The surface addressed here poses a mixed chemical problem. Greasy leucine, valine and isoleucine side chains lie among lysines, an aspartate, and a run of small polar residues near the chain's end. A binder has to cover the greasy parts while also answering the charges and the polar groups. The target is an HTH cro/C1-type domain-containing protein, and the binder is a nanobody, a single antibody domain that makes most of its contacts through three variable loops, the CDRs. Every structure and every outcome below was computed; nothing was measured, so whether any of these designs really binds is unknown.

Target sequence: MANFNRLKVVLAEQQKTGKWLAEQIGKSNCTVSKWCSNSVQPDLKTLNDIANALNIDVKDLIVSSTNH
Starting nanobody sequence: QVQLQESGGGLVQAGGSLRLSCAASGSSFIMYYTGWYRQAPGKQRELLASILIDGVANYADSVKDRFTISRDNAKNTVYLQINSLKPEDTAVYYCNSLLLSSSGRYNDYWGQGTQVTVSS

A model of the two together, with the target as the first chain:
């Protein structure tokens, strides 16, 4: 089971498009679309690049749960 | 059971320093993200610094010149060096970490906090 990202939600919260993000970090629109749909996950370095472009904590891009 | 253990808080005179530690204990996991936060009475909890497993660190502007976050992979521990302390730094300091389990899931854990009190 792979972890999911929150990129689509975060982009909407900041009123940014996937196209804008693709341009900011030098990736294709297709790649960003796959991240937003959670069909493909960015690696840690890419998550950090995304967080910096959005000026957010990288934690905000990662789906996690409270462990019991 | 997995636990985050904070240590290093205490009473210190203004201008002094403390080194806070956050250690993850339990079965095998990795501290993928660790953030240090603080909360003074009646205030909102604020992020001070964060560090990723690759060593990349980020800091709040308010503490950037005085605080340093670091990690020791061998000890599975993250440190916050807090220098030139002022009375307004008085707060409970919390460690937060996203722990990567053997199943590949990120689990969000918080420590119970350590008190830092700065006297004039």
């Amino acid at each position: 089971m792979a972890n999911f990202n929150r990129l689509k939600v975060v982009l909407a919260e900041q009123q940014k498009t996937g196209k804008w993000l693709a341009e900011q970090i030098g990736k294709s629109n297709c790649t960003v679309s796959k991240w937003c749909s959670n069909s493909v996950q960015p690696d840690l370095k890419t998550l950090n690049d995304i967080a910096n472009a959005l000026n957010i904590d990288v934690k905000d891009l990662i789906v996690s749960s409270t462990n019991h | 059971q997995v636990q985050l253990q904070e240590s290093g808080g205490g009473l210190v005179q203004a201008g002094g320093s403390l080194r806070l530690s956050c250690a993850a204990s339990g079965s095998s996991f990795i501290m993928y993200y660790t953030g240090w936060y603080r909360q003074a009475p009646g205030k909102q909890r604020e992020l001070l610094a964060s560090i990723l497993i690759d060593g990349v660190a980020n800091y709040a502007d308010s503490v950037k010149d005085r605080f340093t976050i670091s990690r020791d992979n061998a000890k599975n521990t993250v440190y916050l060096q807090i220098n030139s302390l002022k009375p307004e730094d008085t707060a409970v300091y919390y460690c937060n970490s996203l722990l990567l389990s053997s199943s590949g899931r990120y689990n969000d854990y918080w420590g119970q906090g350590t008190q830092v009190t700065v006297s004039s």

Residues are numbered sequentially along each chain. In the starting model, Tyr32 and Tyr33 of the binder's CDR1 covered target residues Leu44 and Asp57 to Lys59, with Tyr33 also hydrogen bonded to Asp57. In CDR2, Leu52 lay against Leu44 and Val58, and Val56 against Asn48. In CDR3, Asn96 hydrogen bonded to Lys59, Asp108 formed a salt bridge with the same lysine, Leu98 rested on Lys59 and Ile62, and Tyr106 covered Asn3, Ile62 and Ser64. Each mutant was compared with the parent, meaning the best design so far.

The first mutant carried one replacement in CDR2, valine 56 to isoleucine. It was predicted to bind far more tightly than the parent, and it became the new parent. Val56 had touched only the target's Asn48. Ile56 kept that contact and added one with Lys45, whose long side chain has a greasy stretch of its own. The likely reason is size: one more carbon gave the loop more apolar surface to lay on the helix.

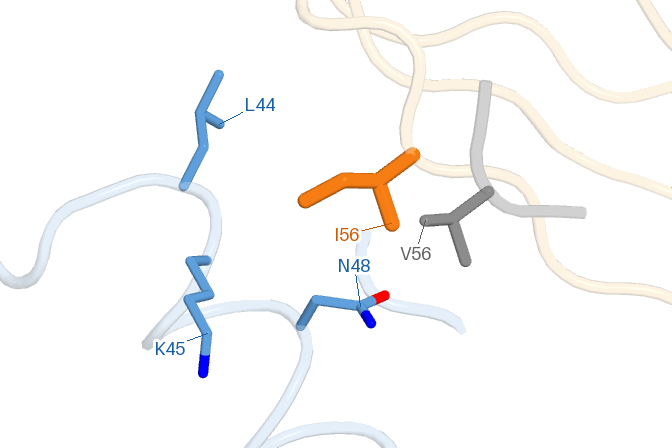
Valine 56 to isoleucine, with the old side chain in gray, the new one in orange and target residues Leu44, Lys45 and Asn48 in blue. Only one of the repeated predictions is pictured each time, with dashes for its possible hydrogen bonds; the text follows the consensus of the predictions, so the two can differ.

The next mutant changed aspartate 108 to tyrosine, near the end of CDR3. This replacement was predicted to impair binding severely, and the parent stayed. Asp108 had formed a salt bridge with the target's Lys59. For Tyr108 the model gave no reliable placement, so there were no new contacts to read. Tyrosine carries no negative charge, and losing the partner for Lys59 probably explains much of the damage.

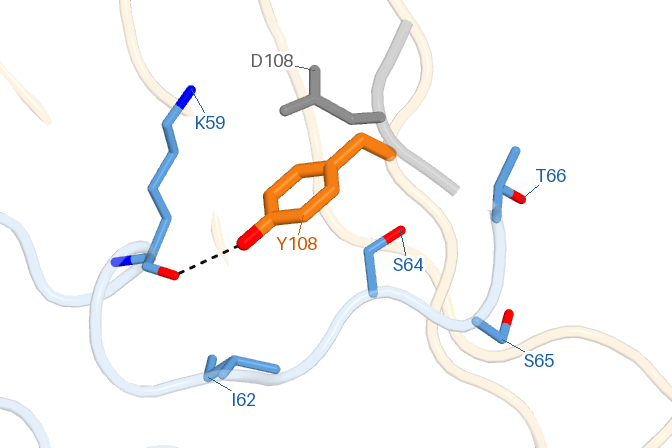
Aspartate 108 to tyrosine, shown with target residues Lys59, Ile62, Ser64, Ser65 and Thr66.

At the start of CDR3, a mutant replaced asparagine 96 to tryptophan. It was predicted to bind far more weakly, and the parent was kept. Asn96 had hydrogen bonded to Lys59; Trp96 lay against that lysine without the hydrogen bond. Its surroundings shifted too. Tyr33 lost its packing against Asp57 and Lys59, and Tyr32 lost Ile62, while framework residue Tyr37 picked up Asp57 and Lys59 and Leu52 picked up Leu44. The bulk of tryptophan may have pushed the neighboring tyrosines out of place.

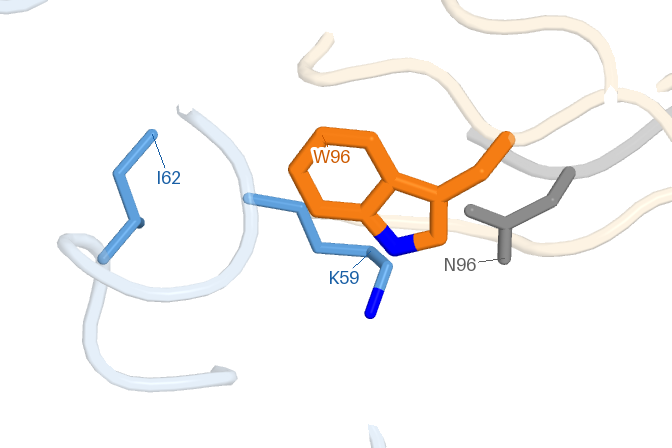
Asparagine 96 to tryptophan, shown with target residues Lys59 and Ile62.

A triple mutant followed: isoleucine 56 to arginine in CDR2, with asparagine 96 to arginine and arginine 105 to glutamine in CDR3. Together these were predicted to weaken binding greatly, so the parent did not change. Ile56 had rested on Lys45 and Asn48, and Asn96 had hydrogen bonded to Lys59, while Arg105 had no steady contact with the target. None of the three new side chains could be placed with confidence. The two added arginines would have brought positive charge toward lysines, a plausible source of repulsion, but the trial cannot divide the blame among its replacements.

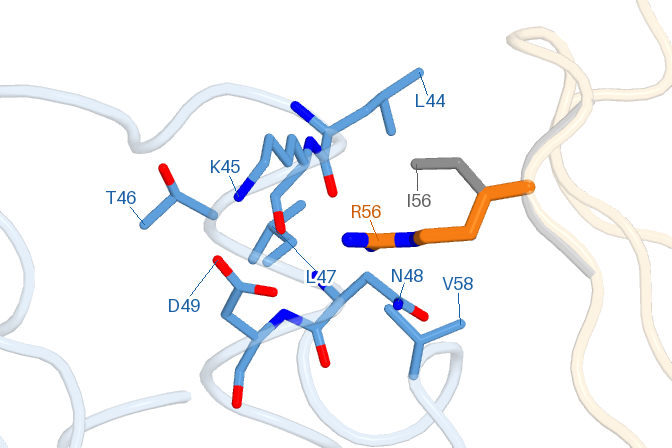
Isoleucine 56 to arginine, laid onto the earlier design's pose, with target residues including Leu44, Lys45, Asn48 and Val58.

Tyrosine 33 to phenylalanine, in CDR1, was the smallest of changes on paper, the removal of one hydroxyl group. The mutant was nonetheless predicted to bind far more weakly than the parent, which was retained. Tyr33 had hydrogen bonded to the target's Asp57 while packing against Asp57, Val58 and Lys59. Phe33 kept the aromatic ring but had no trustworthy position in the model. Since phenylalanine cannot make that hydrogen bond, Asp57 was probably left without a polar partner.

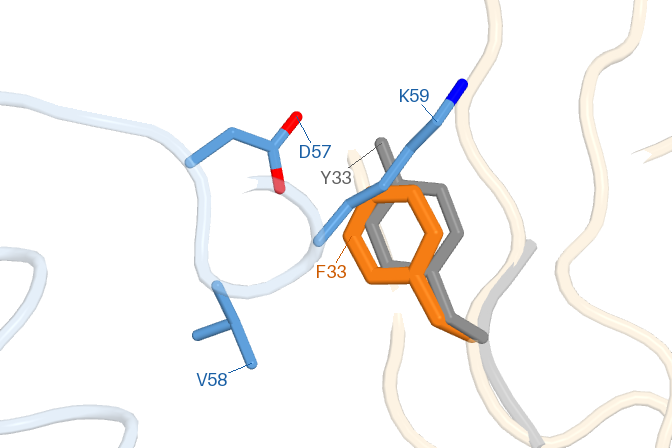
Tyrosine 33 to phenylalanine, shown with target residues Asp57, Val58 and Lys59.

In the middle of CDR3, the next mutant took leucine 98 to phenylalanine. Binding was predicted to be strongly impaired, and the parent stood. Leu98 had sat against Lys59 and Ile62 of the target, whereas Phe98 could not be positioned reliably. Both side chains are greasy, so polarity is not the issue; the larger, rigid ring may simply have been too big for the space leucine occupied.

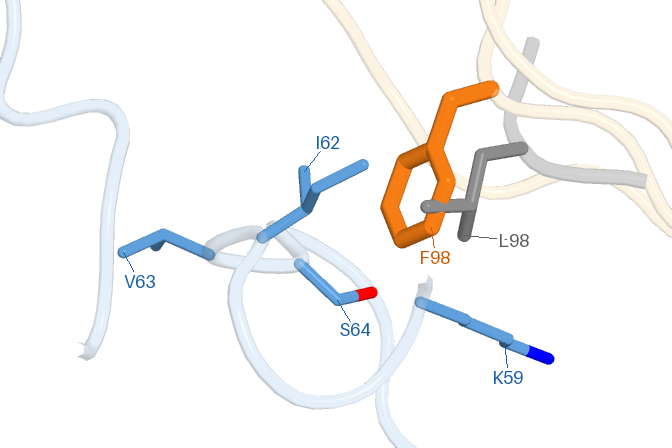
Leucine 98 to phenylalanine, shown with target residues Lys59, Ile62, Val63 and Ser64.

Back in CDR2, aspartate 54 to tyrosine was tried. This mutant, too, was predicted to bind far more weakly, and the parent was carried forward unchanged. Asp54 had touched Leu44, and Tyr54 touched both Leu44 and Lys45, so at its own position the replacement gained contact. Its neighbors changed as well: Leu52 gave up Val58 for Leu44 and Asn48, and Ile56 lost Asn48. The larger side chain may have disturbed the loop around it, though the contacts alone do not fully account for so large a drop.

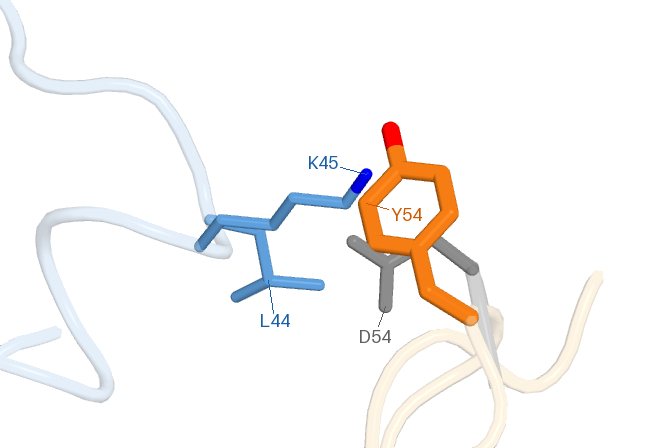
Aspartate 54 to tyrosine, shown with target residues Leu44 and Lys45.

Another triple mutant combined tyrosine 33 to proline in CDR1 with leucine 98 to valine and tyrosine 106 to isoleucine in CDR3. It was predicted to bind far more weakly, leaving the parent in place. Tyr33 had served Asp57, Val58 and Lys59, Leu98 had covered Lys59 and Ile62, and Tyr106 had packed against Ile62 and Ser64, with a backbone-to-backbone hydrogen bond to Ser65. No new side chain had a dependable position. Proline cannot replace the tyrosine's hydrogen bond to Asp57, which may have contributed, but the effects of valine and isoleucine remain unresolved here.

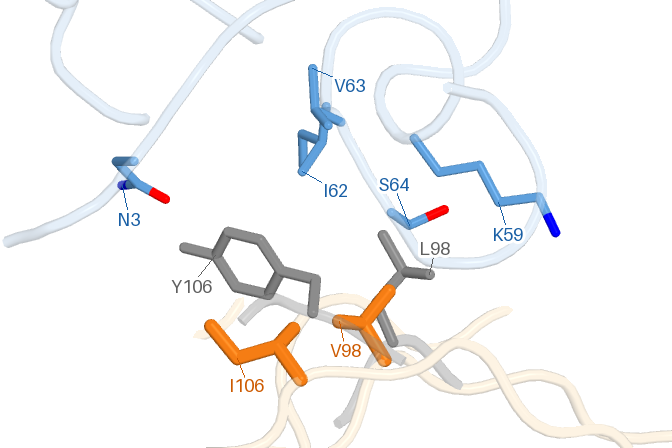
Tyrosine 106 to isoleucine and leucine 98 to valine, laid onto the earlier design's pose, with target residues Asn3, Lys59, Ile62, Val63 and Ser64.

The next mutant returned to position 96 alone, asparagine 96 to lysine. It was predicted to impair binding by a wide margin, and the parent remained. The neutral asparagine had hydrogen bonded to the target's Lys59; Lys96 had no settled position. Putting one positive charge near another is the likely fault.

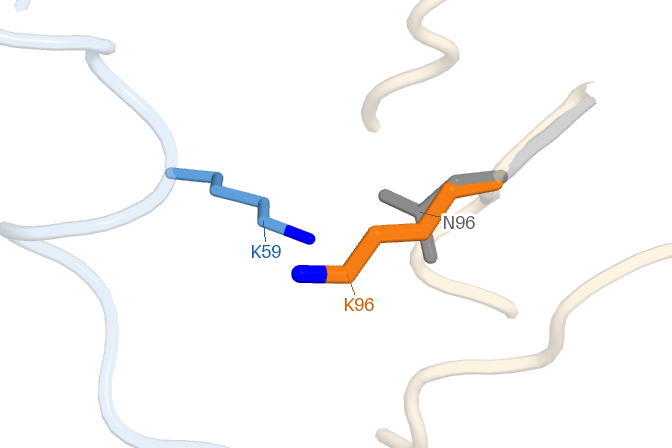
Asparagine 96 to lysine, laid onto the earlier design's pose, with target residue Lys59.

Leucine 52 to tryptophan tested a much larger greasy side chain in CDR2. The mutant was predicted to bind far more weakly, and the parent held its place. Leu52 had rested on Val58 of the target, while the model left Trp52 without a reliable location. Tryptophan is also apolar enough for such a surface, so its size is the more likely problem.

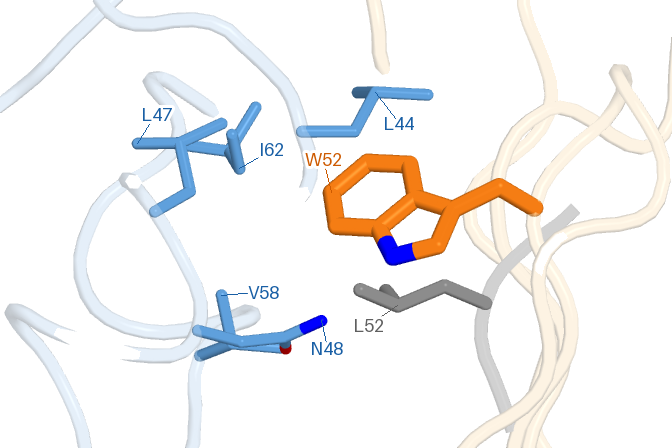
Leucine 52 to tryptophan, shown with target residues Leu44, Leu47, Asn48, Val58 and Ile62.

In CDR3, tyrosine 106 to methionine came next. This replacement was predicted to improve binding, and the mutant became the parent. Tyr106 had lain against Ile62 and Ser64. Met106 kept both and added the target's Phe4, while the backbone-to-backbone hydrogen bond with Ser65 was unchanged. A side chain without tyrosine's polar hydroxyl probably suits a patch made largely of Phe4 and Ile62.

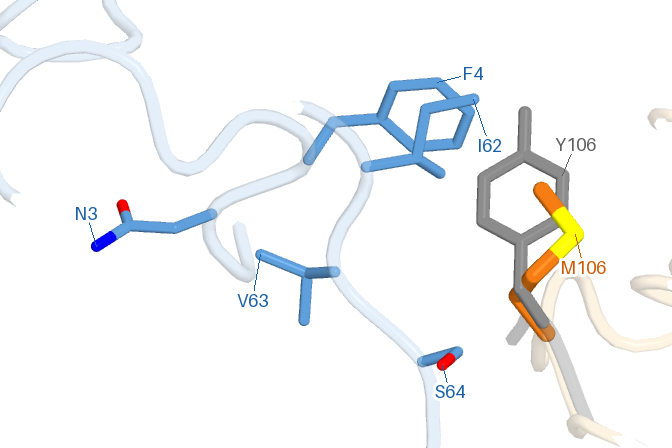
Tyrosine 106 to methionine, shown with target residues Asn3, Phe4, Ile62, Val63 and Ser64.

A further mutant carried tyrosine 32 to tryptophan in CDR1, isoleucine 53 to leucine in CDR2 and methionine 106 to phenylalanine in CDR3. It was predicted to bind about as tightly as the parent, which was kept. Tyr32 had touched Phe4, Leu44 and Ile62; Trp32 gave up Phe4 but reached Leu47 and Val58. Tyr33 lost its contact with Val58. Residue 53 made only a glancing contact with Leu44 in either form, and Phe106 repeated every contact of Met106. The exchange of one greasy contact for another may explain the even result, though compensating effects cannot be excluded.

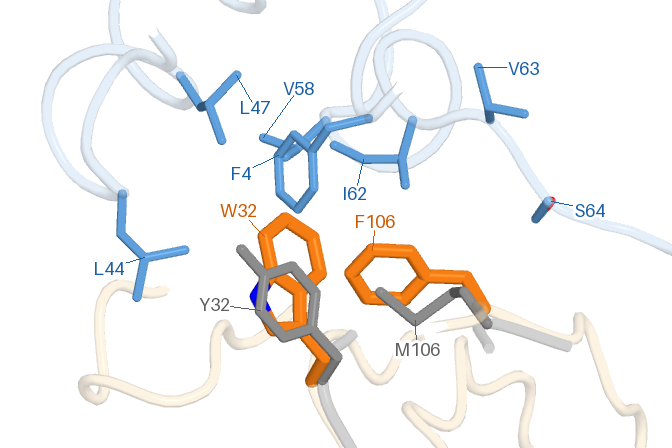
Methionine 106 to phenylalanine and tyrosine 32 to tryptophan, shown with target residues including Phe4, Leu44, Val58 and Ile62.

Asparagine 107 to glutamine lengthened a polar side chain in CDR3 by one carbon. The mutant was predicted to match the parent, with no real change, and was not carried forward. Asn107 had rested on the target's Asn67, and Gln107 brushed lightly against Ser65, Thr66 and Asn67. The two side chains share the same polar group, which fits the flat outcome.

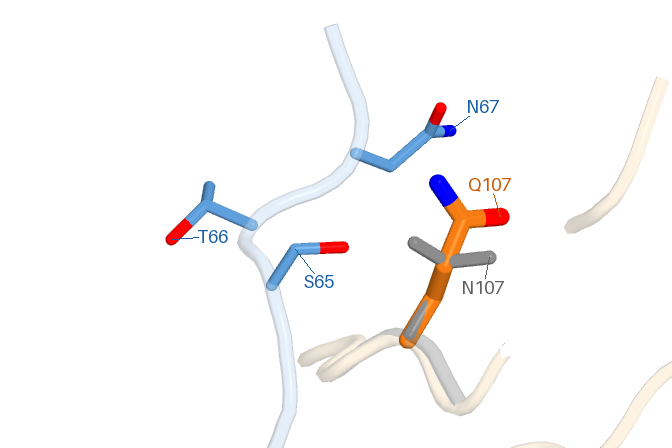
Asparagine 107 to glutamine, shown with target residues Ser65, Thr66 and Asn67.

The following mutant made leucine 52 to asparagine, a polar replacement in CDR2. It was predicted to bind far more weakly, and the parent was retained. Leu52 had packed against Leu44 and Val58, two greasy target residues; Asn52 found no dependable position. A polar side chain is a poor match for those neighbors, which probably accounts for the loss.

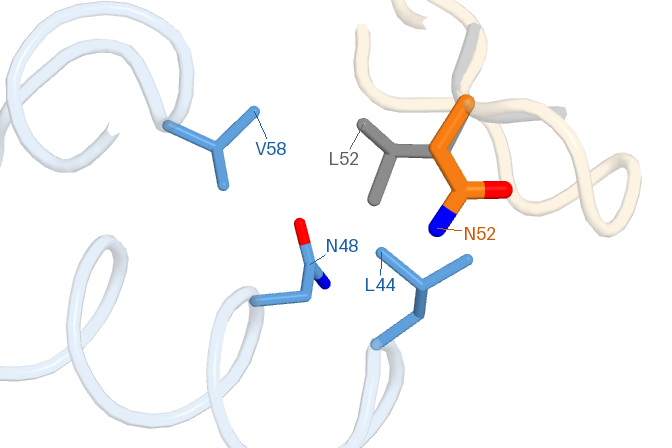
Leucine 52 to asparagine, laid onto the earlier design's pose, with target residues Leu44, Asn48 and Val58.

Three loop positions changed together in the next mutant: tyrosine 33 to asparagine in CDR1, asparagine 58 to lysine in CDR2 and aspartate 108 to arginine in CDR3. Binding was predicted to be greatly impaired, and the parent stayed. Tyr33 had held Asp57, Val58 and Lys59, Asn58 had hydrogen bonded to the target's Asn48, and Asp108 had paired with Lys59, besides a backbone-to-backbone hydrogen bond with Ser65. None of the replacements was placed reliably. Arginine 108 would set a positive charge where Lys59 had met a negative one, a possible contributor, but no single replacement can be held responsible.

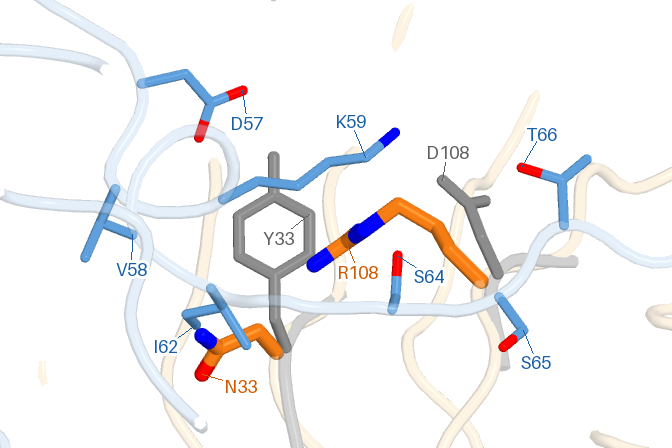
Tyrosine 33 to asparagine and aspartate 108 to arginine, laid onto the earlier design's pose, with target residues including Asp57, Lys59, Ser65 and Thr66.

The last mutant combined phenylalanine 29 to aspartate and methionine 31 to leucine in CDR1 with aspartate 108 to glutamate in CDR3. It was predicted to bind more tightly than the parent and took its place. Positions 29 and 31 had no steady target contact before or after. Glu108 kept the salt bridge with Lys59 and a hydrogen bond from its own backbone to Ser65, and added a hydrogen bond and packing to Thr66. Elsewhere, Tyr37 gained a hydrogen bond to Lys59 and Leu98 reached Ser64, while Tyr109 lost its contacts with Asn67. Glutamate's extra length, with the charge preserved, may have helped it reach Thr66, but the trial does not separate its effect from the two CDR1 changes.

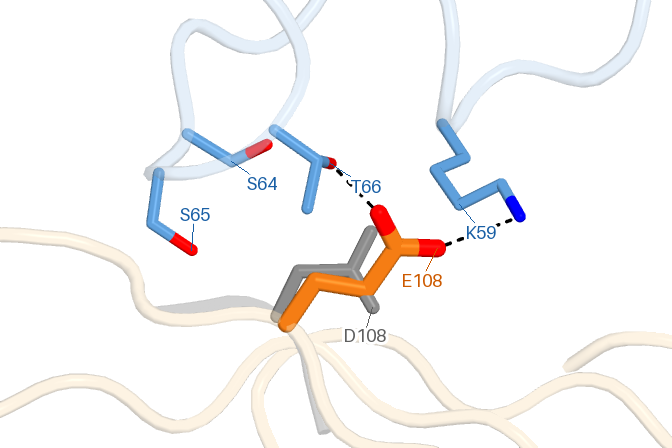
Aspartate 108 to glutamate, shown with target residues Lys59, Ser64, Ser65 and Thr66.

This last mutant was the best design overall, predicted to bind far more tightly than the starting nanobody. It differed from the start at positions 29, 31, 56, 106 and 108.

Final nanobody sequence: QVQLQESGGGLVQAGGSLRLSCAASGSSDILYYTGWYRQAPGKQRELLASILIDGIANYADSVKDRFTISRDNAKNTVYLQINSLKPEDTAVYYCNSLLLSSSGRMNEYWGQGTQVTVSS

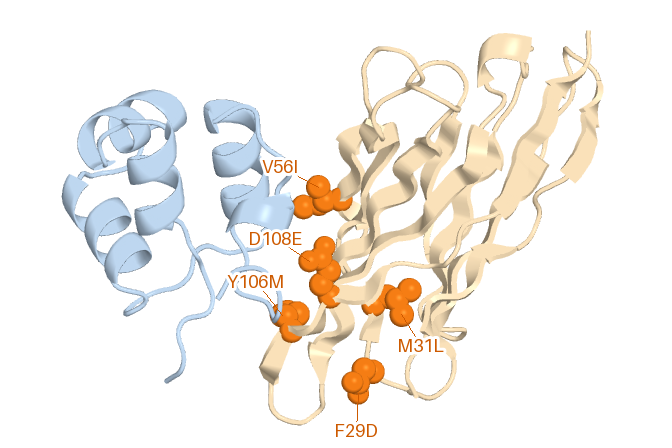
The whole final complex, with the target in pale blue, the nanobody in pale orange and the side chains that differ from the start as orange spheres.

Taken together, the predictions favored a binder that meets Lys59 with a negative charge and a small neutral partner. Position 108 was best as an acid: tyrosine fared far worse alone, arginine failed in company, and glutamate appeared in the best design, though not tested by itself. Position 96 favored asparagine, since tryptophan and lysine each did badly and arginine failed within a triple mutant. Position 33 favored tyrosine, which offers both a ring and a hydrogen bond to Asp57; even phenylalanine was not enough.

The greasy parts of the site called for side chains of the right size. Position 52 favored leucine over both bulky tryptophan and polar asparagine. Leucine also served best at 98, where phenylalanine did badly alone and valine was tried only in a failed combination. Isoleucine suited 56 beside Lys45 and Asn48, and methionine suited 106 against Phe4 and Ile62; phenylalanine at 106 belonged to a mutant that merely held even. Position 54 was better left as aspartate than filled with tyrosine, while 107 tolerated either asparagine or glutamine.

What the predictions advised against was added positive charge near Lys45 and Lys59, oversized rings at 52, 54, 96 and 98, and the loss of the polar partners that serve Asp57 and Lys59. More contact at one position was no guarantee of a better design, as tyrosine 54 showed.